User: The target is the bacterial UPF0235 protein Sfum_4080.

Target sequence: MGLMKSGSFLRAGEGGTLLDVYLQPRASKNEWAGMHQGCLKIRLTAPPVEGEANKECVKFLAGAFGVSRSDVEIIRGHKSRRKTILIRNSTPEILRAVLLETGVL

Starting minibinder: DEESLERVKLIYYQAEKIARRIKRKIDKAKKKGKDDEEEKKKLKRLERAYDYAQELVIESKEELQRLMRQQQ

Modelled complex:
């Protein structure tokens, strides 16, 4: 098995791993919700109010991957449901293992 | 080179940590009995994740050893 496939929602980036997500706000609970158009889908309880969904996204990802919130940065899509996230101090292989553990993959 | 060694070390140590965590969850799931369909699905998922993590441990350990030998 190779260490990592390229060109996907989960890939190496500067200082960590890049992750493409799609946010669905106003959900009944925070949870992984499969894939949506090549992105990992996350349901969030936050309303679609500027900043609220972003804050909850960062909190959810930090908890899911066991990293501090300061290691999670939205680098693209601050005003979009589609976001690119940098998870510092991580590798694609390790994050994939966590995602498999959760069942989203 | 130097970045490759650090990356492989990170994968090795974190894969071992994750594999141990998943193994504990598998052991707990086996103790809850075998008649619950949701628990069977959870166990199947955890075993796949464990296999992936264990492959990372094995492959990264072998690569780490190879890179360390090349420094001699």
């Amino acid at each position: 098995m190779g260490l990592m496939k390229s060109g996907s929602f989960l890939r190496a980036g500067e200082g960590g791993t890049l992750l493409d997500v799609y946010l669905q706000p106003r959900a009944s609970k925070n949870e992984w919700a499969g894939m949506h158009q090549g992105c990992l889908k996350i349901r969030l309880t936050a309303p679609p109010v500027e900043g609220e969904a972003n804050k909850e996204c960062v909190k959810f990802l930090a908890g899911a991957f066991g990293v501090s919130r300061s290691d999670v940065e939205i680098i693209r899509g601050h005003k979009s449901r589609r976001k690119t996230i940098l998870i510092r101090n991580s590798t694609p292989e390790i994050l994939r293992a966590v995602l498999l553990e959760t069942g989203v993959l | 080179d130097e970045e490759s060694l650090e990356r492989v070390k990170l994968i090795y140590y974190q894969a071992e940590k994750i594999a141990r965590r998943i193994k504990r969850k598998i052991d707990k799931a086996k103790k809850k009995g075998k008649d619950d369909e949701e628990e069977k699905k959870k166990l199947k998922r955890l075993e796949r994740a464990y296999d992936y993590a264990q492959e990372l441990v094995i492959e990264s350990k072998e690569e780490l050893q190879r890179l360390m030998r090349q420094q001699q």

Reply: All structures and binding outcomes discussed here are computed, not measured.

User: The first candidate is Glu6→Arg/Ile11→Thr. In the binder, Glu6 has no steady partner and Ile11 rests against target Thr91. What happens?

Reply: Predicted affinity increases, and this becomes the baseline. Thr11 hydrogen-bonds to target Thr91 and meets Ile94, binder Leu10 gains target Ser90, and Arg6 grazes target Gly15. Threonine's hydroxyl and methyl plausibly suit this partly polar patch, though neither substitution is tested alone.

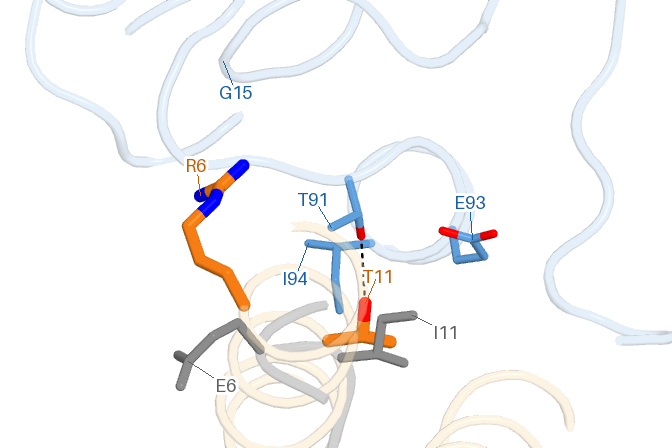
Ile11→Thr/Glu6→Arg near target Gly15, Thr91 and Ile94, with old side chains gray, new ones orange and target residues blue. Each close-up shows one of several predicted models, with close polar atoms joined by dashes; the description keeps to bonds found in a majority of the models.

User: What about Arg45→Asn/Glu55→Tyr/Leu56→Arg? Arg45 hydrogen-bonds to target Glu101's backbone and touches Thr102 and Gly103, Glu55 is unengaged, and Leu56 meets target Glu93.

Reply: It scores below the baseline. Arg56 reaches target Thr91 and forms a salt bridge with Glu93, but Asn45 and Tyr55 make only faint contact. The binder shifts, and its Leu10 leaves target Ser90 and Thr91. The losses may outweigh the new contacts.

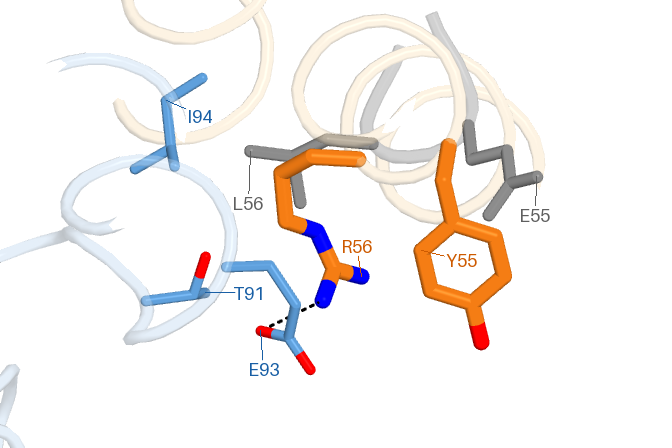
Leu56→Arg/Glu55→Tyr near target Thr91 and Glu93, with the old binder superimposed on the new pose.

User: And Gln14→Leu/Tyr52→Glu? Gln14 touches target Ile94. Tyr52 hydrogen-bonds to target Glu93's backbone and lies across Arg96, Ala97 and Leu100.

Reply: Computed binding goes down. In a shifted pose, Leu14 meets target Val67, Ser90 and Ile94, while Glu52 pairs with target Arg96. That salt bridge may be a poor exchange for the ring's broad coverage.

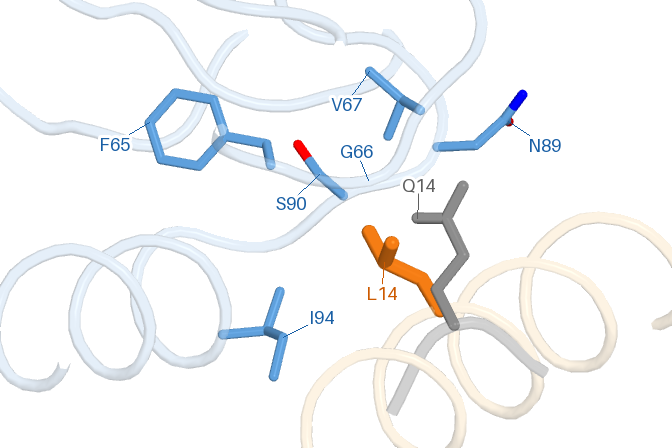
Gln14→Leu near target Val67, Ser90 and Ile94, with the old binder superimposed on the new pose.

User: How does Lys25→Arg/Leu46→Ala/Glu55→Lys fare? Lys25 forms a salt bridge with target Glu101, which Leu46 brushes. Glu55 has no partner.

Reply: It underperforms badly in silico. Arg25 keeps the bridge, but Ala46 and Lys55 are unengaged, and binder Arg45 loses target Thr102 and the Glu101 backbone. Shortening Leu46 might remove support for this part of the interface.

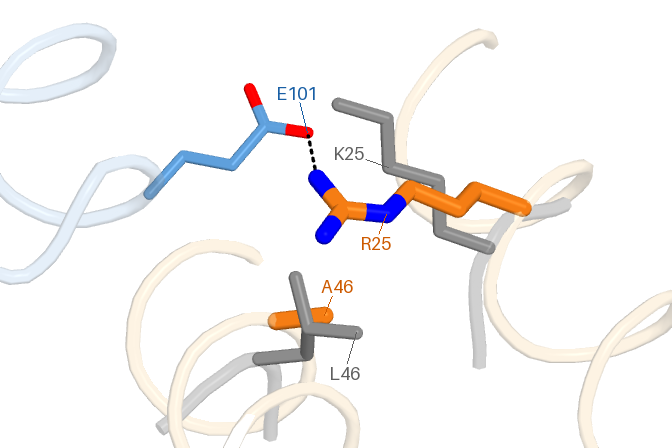
Lys25→Arg/Leu46→Ala beside target Glu101.

User: Next is Ala15→Pro/Glu59→Met. Ala15, in the first helix, grazes target Ile94, while Glu59, in the second, makes no lasting contact.

Reply: Predicted affinity decreases sharply. Pro15 sits against target Ile94, Met59 finds no partner, and binder Leu10 loses target Ser90. Proline lacks the backbone hydrogen-bond donor that a helix uses, so distortion is a likely cause.

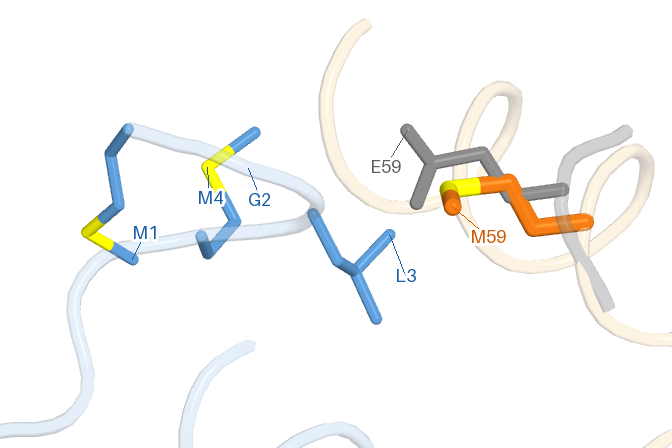
Glu59→Met shown with target Met1, Gly2, Leu3 and Met4.

User: What does Arg21→Asp/Glu55→Tyr do? Arg21 forms a salt bridge with target Glu101, and Glu55 is unengaged.

Reply: It is predicted to destabilize the complex. Neither new residue holds the target, and binder Leu10 loses target Thr91. The cost probably comes from removing the bridge and placing an acid near Glu101.

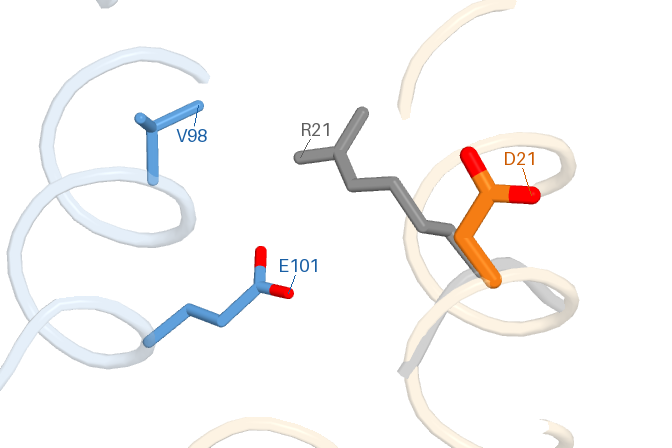
Arg21→Asp near target Val98 and Glu101.

User: Consider Ala49→Arg/Tyr52→Trp. Ala49 nestles against target Leu100 and Glu101, and Tyr52 spans target Glu93, Arg96, Ala97 and Leu100.

Reply: This scores far below the baseline. The binder cannot be placed reliably, so its contacts are unknown. Larger side chains may crowd a closely fitted surface.

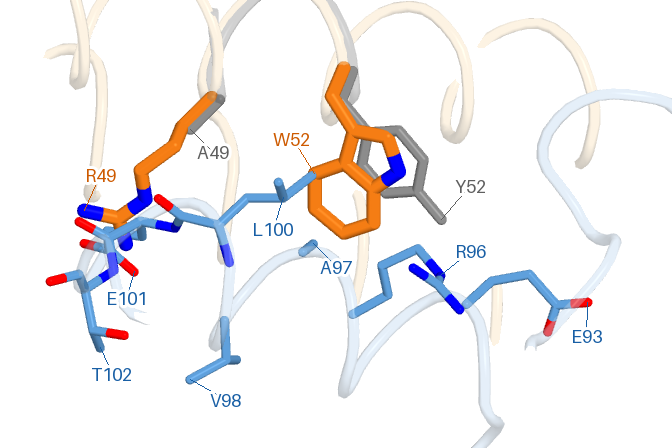
Tyr52→Trp/Ala49→Arg overlaid on the earlier pose, near target Arg96, Ala97, Leu100 and Glu101.

User: And Arg21→Tyr/Tyr52→Arg? Arg21 pairs with target Glu101, while Tyr52 covers the patch around target Ala97.

Reply: Computed binding goes down steeply, with no dependable pose to inspect. Giving up both a salt bridge and the ring's packing is a plausible explanation.

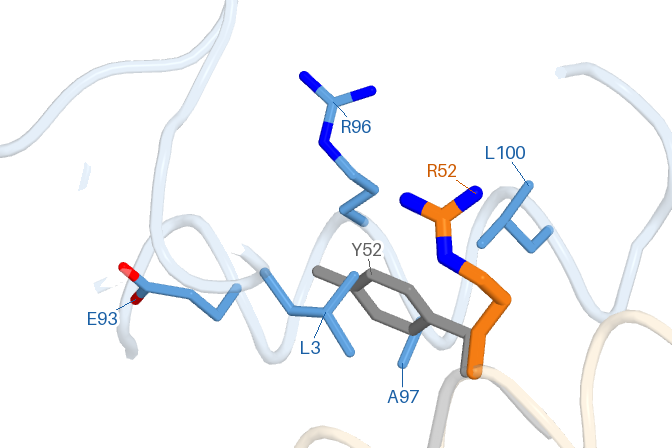
Tyr52→Arg overlaid on the earlier pose, near target Glu93, Arg96, Ala97 and Leu100.

User: What of Leu10→Met/Ala15→Gly/Ile58→Val? Leu10 lies along target Asn89, Ser90 and Thr91, Ala15 brushes target Ile94, and Ile58 has no target partner.

Reply: It scores about level with the baseline, which stays. Each replacement reproduces the old contact pattern, suggesting that methionine can supply much the same nonpolar surface as leucine.

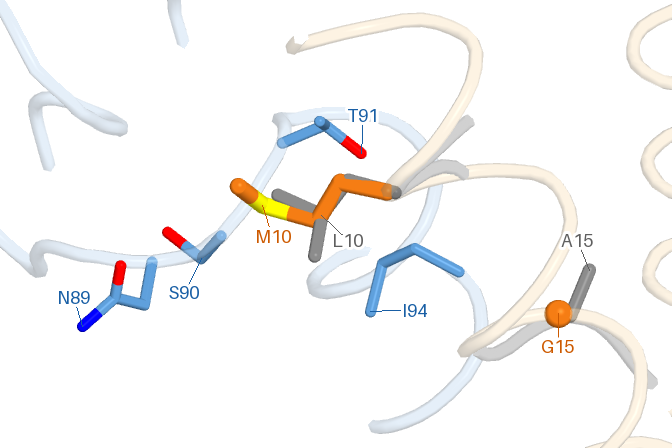
Leu10→Met/Ala15→Gly near target Asn89, Ser90, Thr91 and Ile94.

User: How about Thr11→Asn/Glu55→Gly? Thr11 hydrogen-bonds to target Thr91 and touches Ile94, and Glu55 is unengaged.

Reply: Predicted affinity is essentially unchanged, so the baseline stands. Asn11 only skims those residues, Gly55 makes no contact, and binder Leu10 loses target Ser90 and Thr91. New packing may compensate: binder Ile18, Lys25 and Leu56 settle against target Val98, Glu101 and Ile94, respectively.

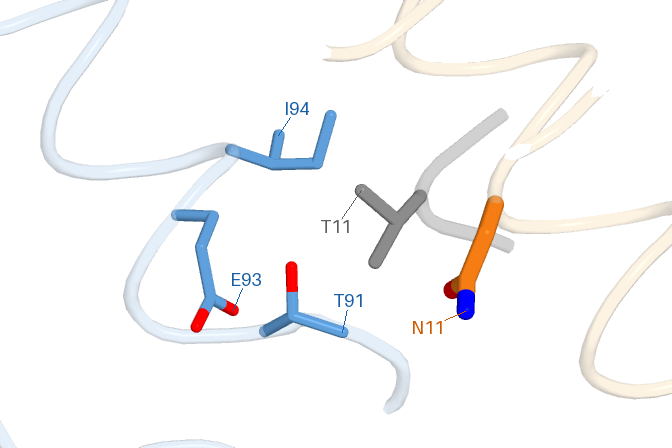
Thr11→Asn near target Thr91, Glu93 and Ile94.

User: Next comes Arg7→Glu/Ile18→Pro/Lys25→Asn. Arg7 grazes target Ala12, Gly16, Thr91 and Pro92, Ile18 rests on target Ile94 and Ala97, and Lys25 pairs with target Glu101.

Reply: It is predicted to destabilize the complex greatly. Glu7 only brushes target Thr91, Pro18 scarcely reaches target Ala97, and Asn25 replaces the salt bridge with a hydrogen bond. Lost hydrophobic packing, weaker charge attraction and a proline within the helix could all contribute.

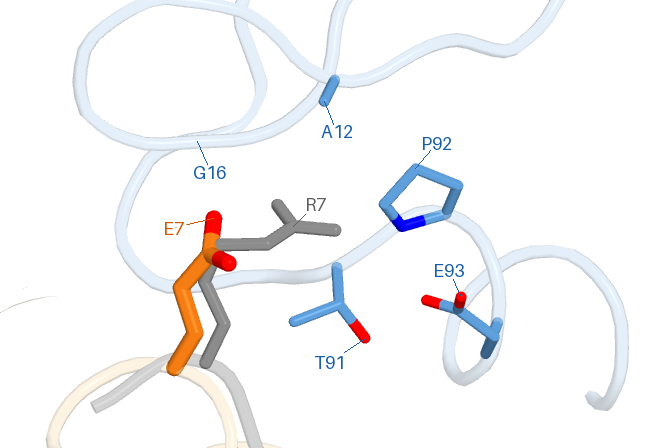
Arg7→Glu near target Ala12, Gly16, Thr91 and Pro92.

User: And Ile22→His/Arg45→Glu/Glu59→Asn? Ile22 touches target Glu101, Arg45 bonds to that residue's backbone, and Glu59 has no partner.

Reply: This underperforms by a wide margin in silico. His22 keeps its contact and Asn59 makes none, but Glu45 merely skims target Leu100 and Gly103, and binder Tyr52 loses its hydrogen bond. An added acid near target Glu101 may be unfavorable.

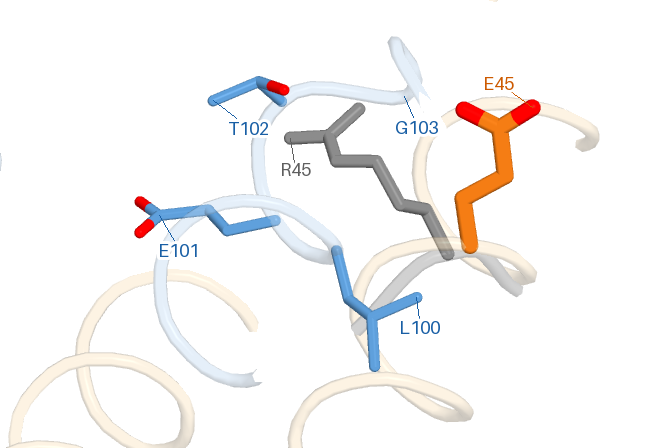
Arg45→Glu near target Leu100, Glu101, Thr102 and Gly103.

User: What happens with Arg6→Glu/Arg7→Asn/Ile22→Leu? The arginines lightly touch the target around Gly15 and Gly16, and Ile22 meets target Glu101.

Reply: Computed binding goes down. Glu6 is unengaged, Asn7 sits against target Thr91, and Leu22 retains target Glu101. These contacts do not explain the drop, though losing positive charge might matter.

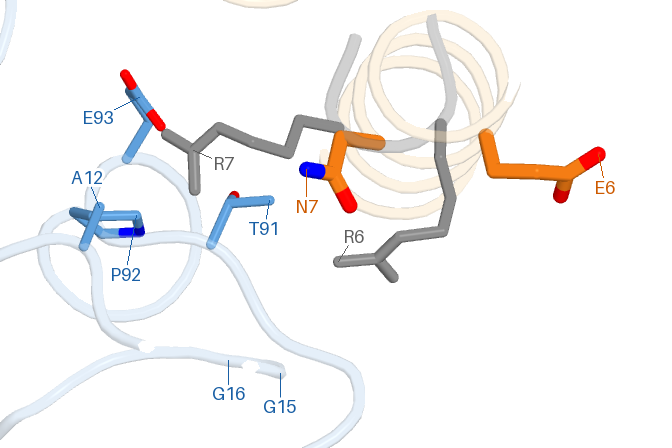
Arg7→Asn/Arg6→Glu near target Gly15, Gly16, Thr91 and Glu93.

User: Consider Gln14→Gly/Arg20→Lys/Arg45→Asn. Gln14 meets target Ile94, Arg20 has no partner, and Arg45 holds target Glu101's backbone, Thr102 and Gly103.

Reply: It outperforms the baseline in silico and replaces it. Gly14 only grazes target Ile94, Lys20 is unengaged, and Asn45 rests on target Gly103. Binder Arg48 gains a hydrogen bond to target Leu105's backbone, which may offset the losses. Asn45 also appears in an earlier, lower-scoring candidate, so it cannot be credited alone.

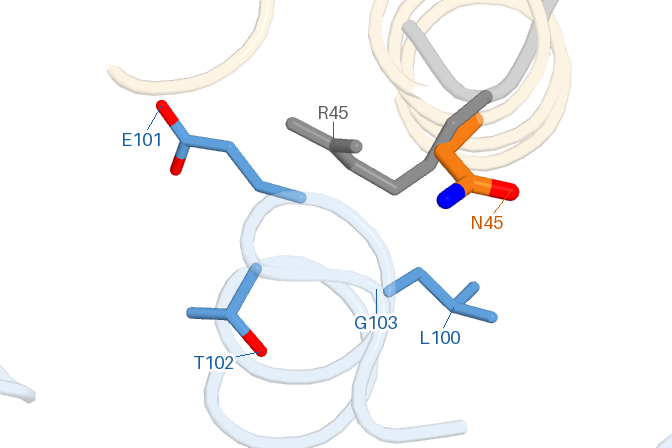
Arg45→Asn near target Glu101, Thr102 and Gly103.

User: How does Arg7→Pro/Leu10→Phe/Leu46→Lys compare? Arg7 skims the target around Ala12 and Pro92, Leu10 touches target Asn89 and Thr91, and Leu46 brushes target Glu101.

Reply: It scores far below the new baseline. Phe10 adds target Ser90 and Lys46 still brushes target Glu101, but Pro7 loses contact. Proline may disturb the first helix, and lysine may remove nonpolar support from the second.

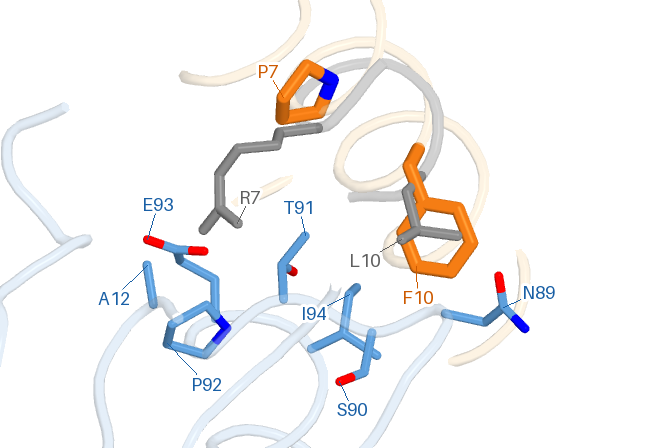
Leu10→Phe/Arg7→Pro near target Ala12, Asn89, Ser90 and Thr91.

User: What about Leu46→Thr/Ala49→Trp? Leu46 grazes target Glu101, and Ala49 fits against target Leu100 and Glu101.

Reply: Predicted affinity decreases greatly. Thr46 disengages and Trp49 keeps only target Leu100. Binder Arg48 and Tyr52 lose their hydrogen bonds, and Tyr52 also leaves target Arg96. The bulky indole probably wedges the second helix away.

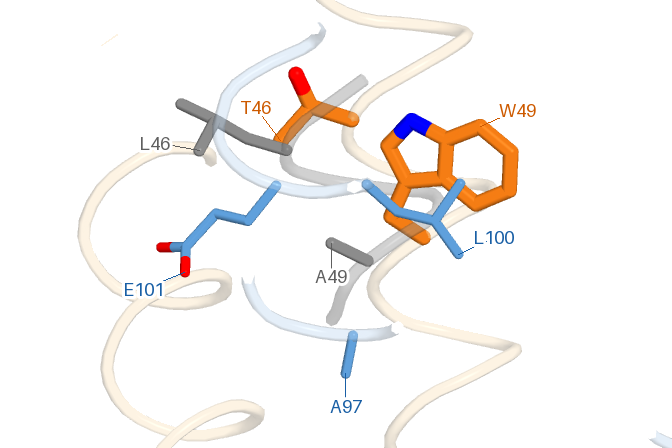
Ala49→Trp/Leu46→Thr near target Ala97, Leu100 and Glu101.

User: And Ala15→Leu/Ile22→Val/Tyr52→Asn? Ala15 brushes target Ile94, Ile22 meets target Glu101, and Tyr52 spans target Glu93, Arg96, Ala97 and Leu100.

Reply: Computed binding holds about steady, and the baseline stays. Asn52 keeps only target Leu100, while Val22 retains its contact. Binder Leu15 and Thr11 now meet target Glu93, and binder Asn45 hydrogen-bonds to the backbone of target Leu100 and Glu101. These gains may make up for the missing ring.

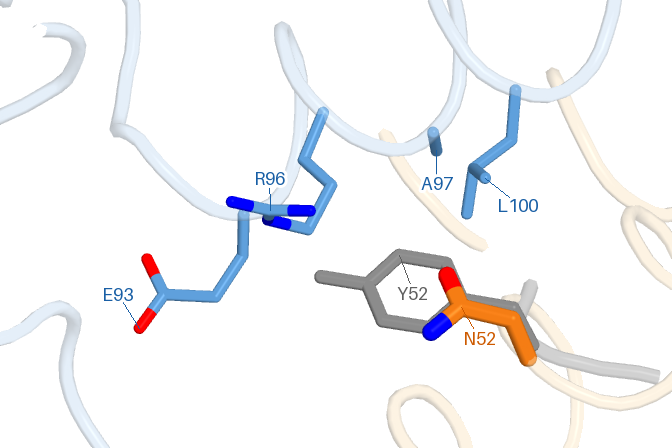
Tyr52→Asn near target Glu93, Arg96, Ala97 and Leu100.

User: What does Glu3→Ala/Ile22→Val do? Glu3 has no steady partner, and Ile22 touches target Glu101.

Reply: It performs about equally in silico and is not carried forward. Ala3 is unengaged and Val22 still meets target Glu101, so a smaller branched side chain seems sufficient.

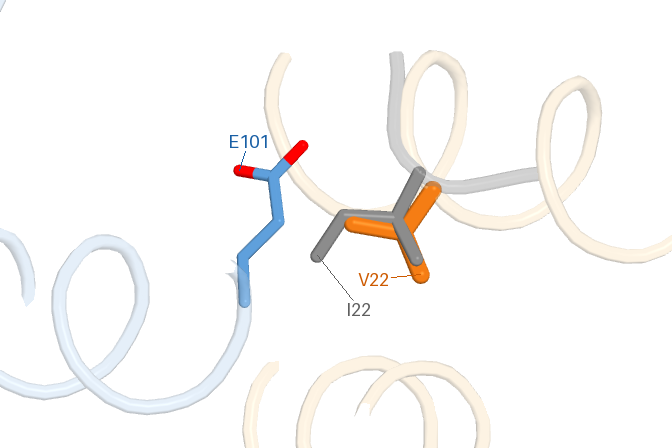
Ile22→Val beside target Glu101.

User: How about Arg7→Lys/Ala15→Asp/Ile22→Leu? Arg7 skims the target around Pro92, Ala15 grazes target Ile94, and Ile22 touches target Glu101.

Reply: Computed binding goes down sharply, and no trustworthy pose emerges. Aspartate is a suspect because it would put negative charge beside the target's nonpolar Ile94 and acidic Glu93. However, both candidates containing Leu22 score lower, so that substitution may contribute.

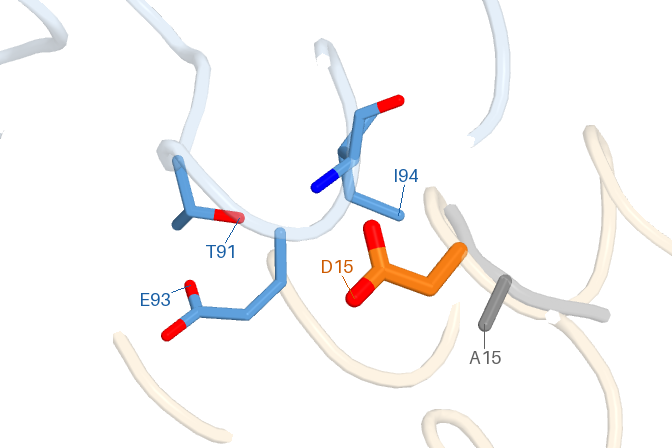
Ala15→Asp overlaid on the earlier pose, near target Thr91, Glu93 and Ile94.

User: Which design comes out best overall?

Reply: The one carrying Glu6→Arg/Ile11→Thr/Gln14→Gly/Arg20→Lys/Arg45→Asn. It scores far above the starting design, and its interface is predicted with confidence.

Final sequence: DEESLRRVKLTYYGAEKIAKRIKRKIDKAKKKGKDDEEEKKKLKNLERAYDYAQELVIESKEELQRLMRQQQ

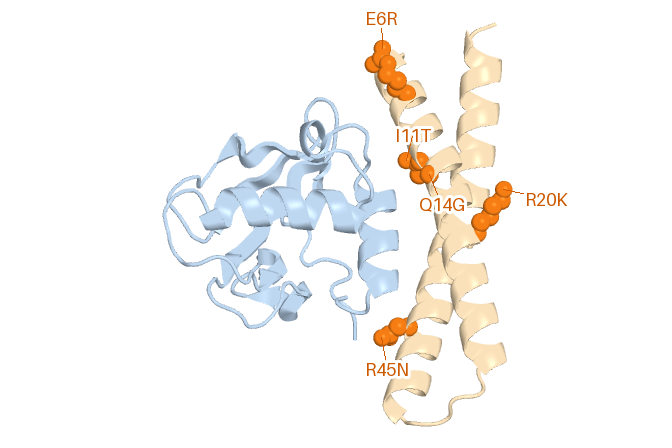
The final complex, with the target pale blue, the binder pale orange and side chains that differ from the start as orange spheres.

User: What does this target want from a binder?

Reply: The predictions favor two helices covering the target from Asn89 to Leu105. On the binder's first helix, they favor leucine or methionine at position 10, a hydrogen-bonding threonine at 11 beside target Thr91, and hydrophobic Ile18 over target Ile94 and Ala97. Positive side chains at 21 and 25 pair with target Glu101, with isoleucine or valine at 22 alongside.

On the second helix, the best model places Asn45 against target Gly103, Arg48 at target Leu105's backbone, a small Ala49 against target Leu100 and Glu101, and Leu56 against target Glu93. Tyr52 supplies both broad packing and a hydrogen bond, although asparagine is tolerated there in a candidate that gains other contacts.

Because the substitutions come in groups, these preferences are inferences. The predictions argue against prolines in the first helix, bulky residues at binder position 49, replacing Leu46, and acids at 15, 21 or 45, near the target's own glutamates.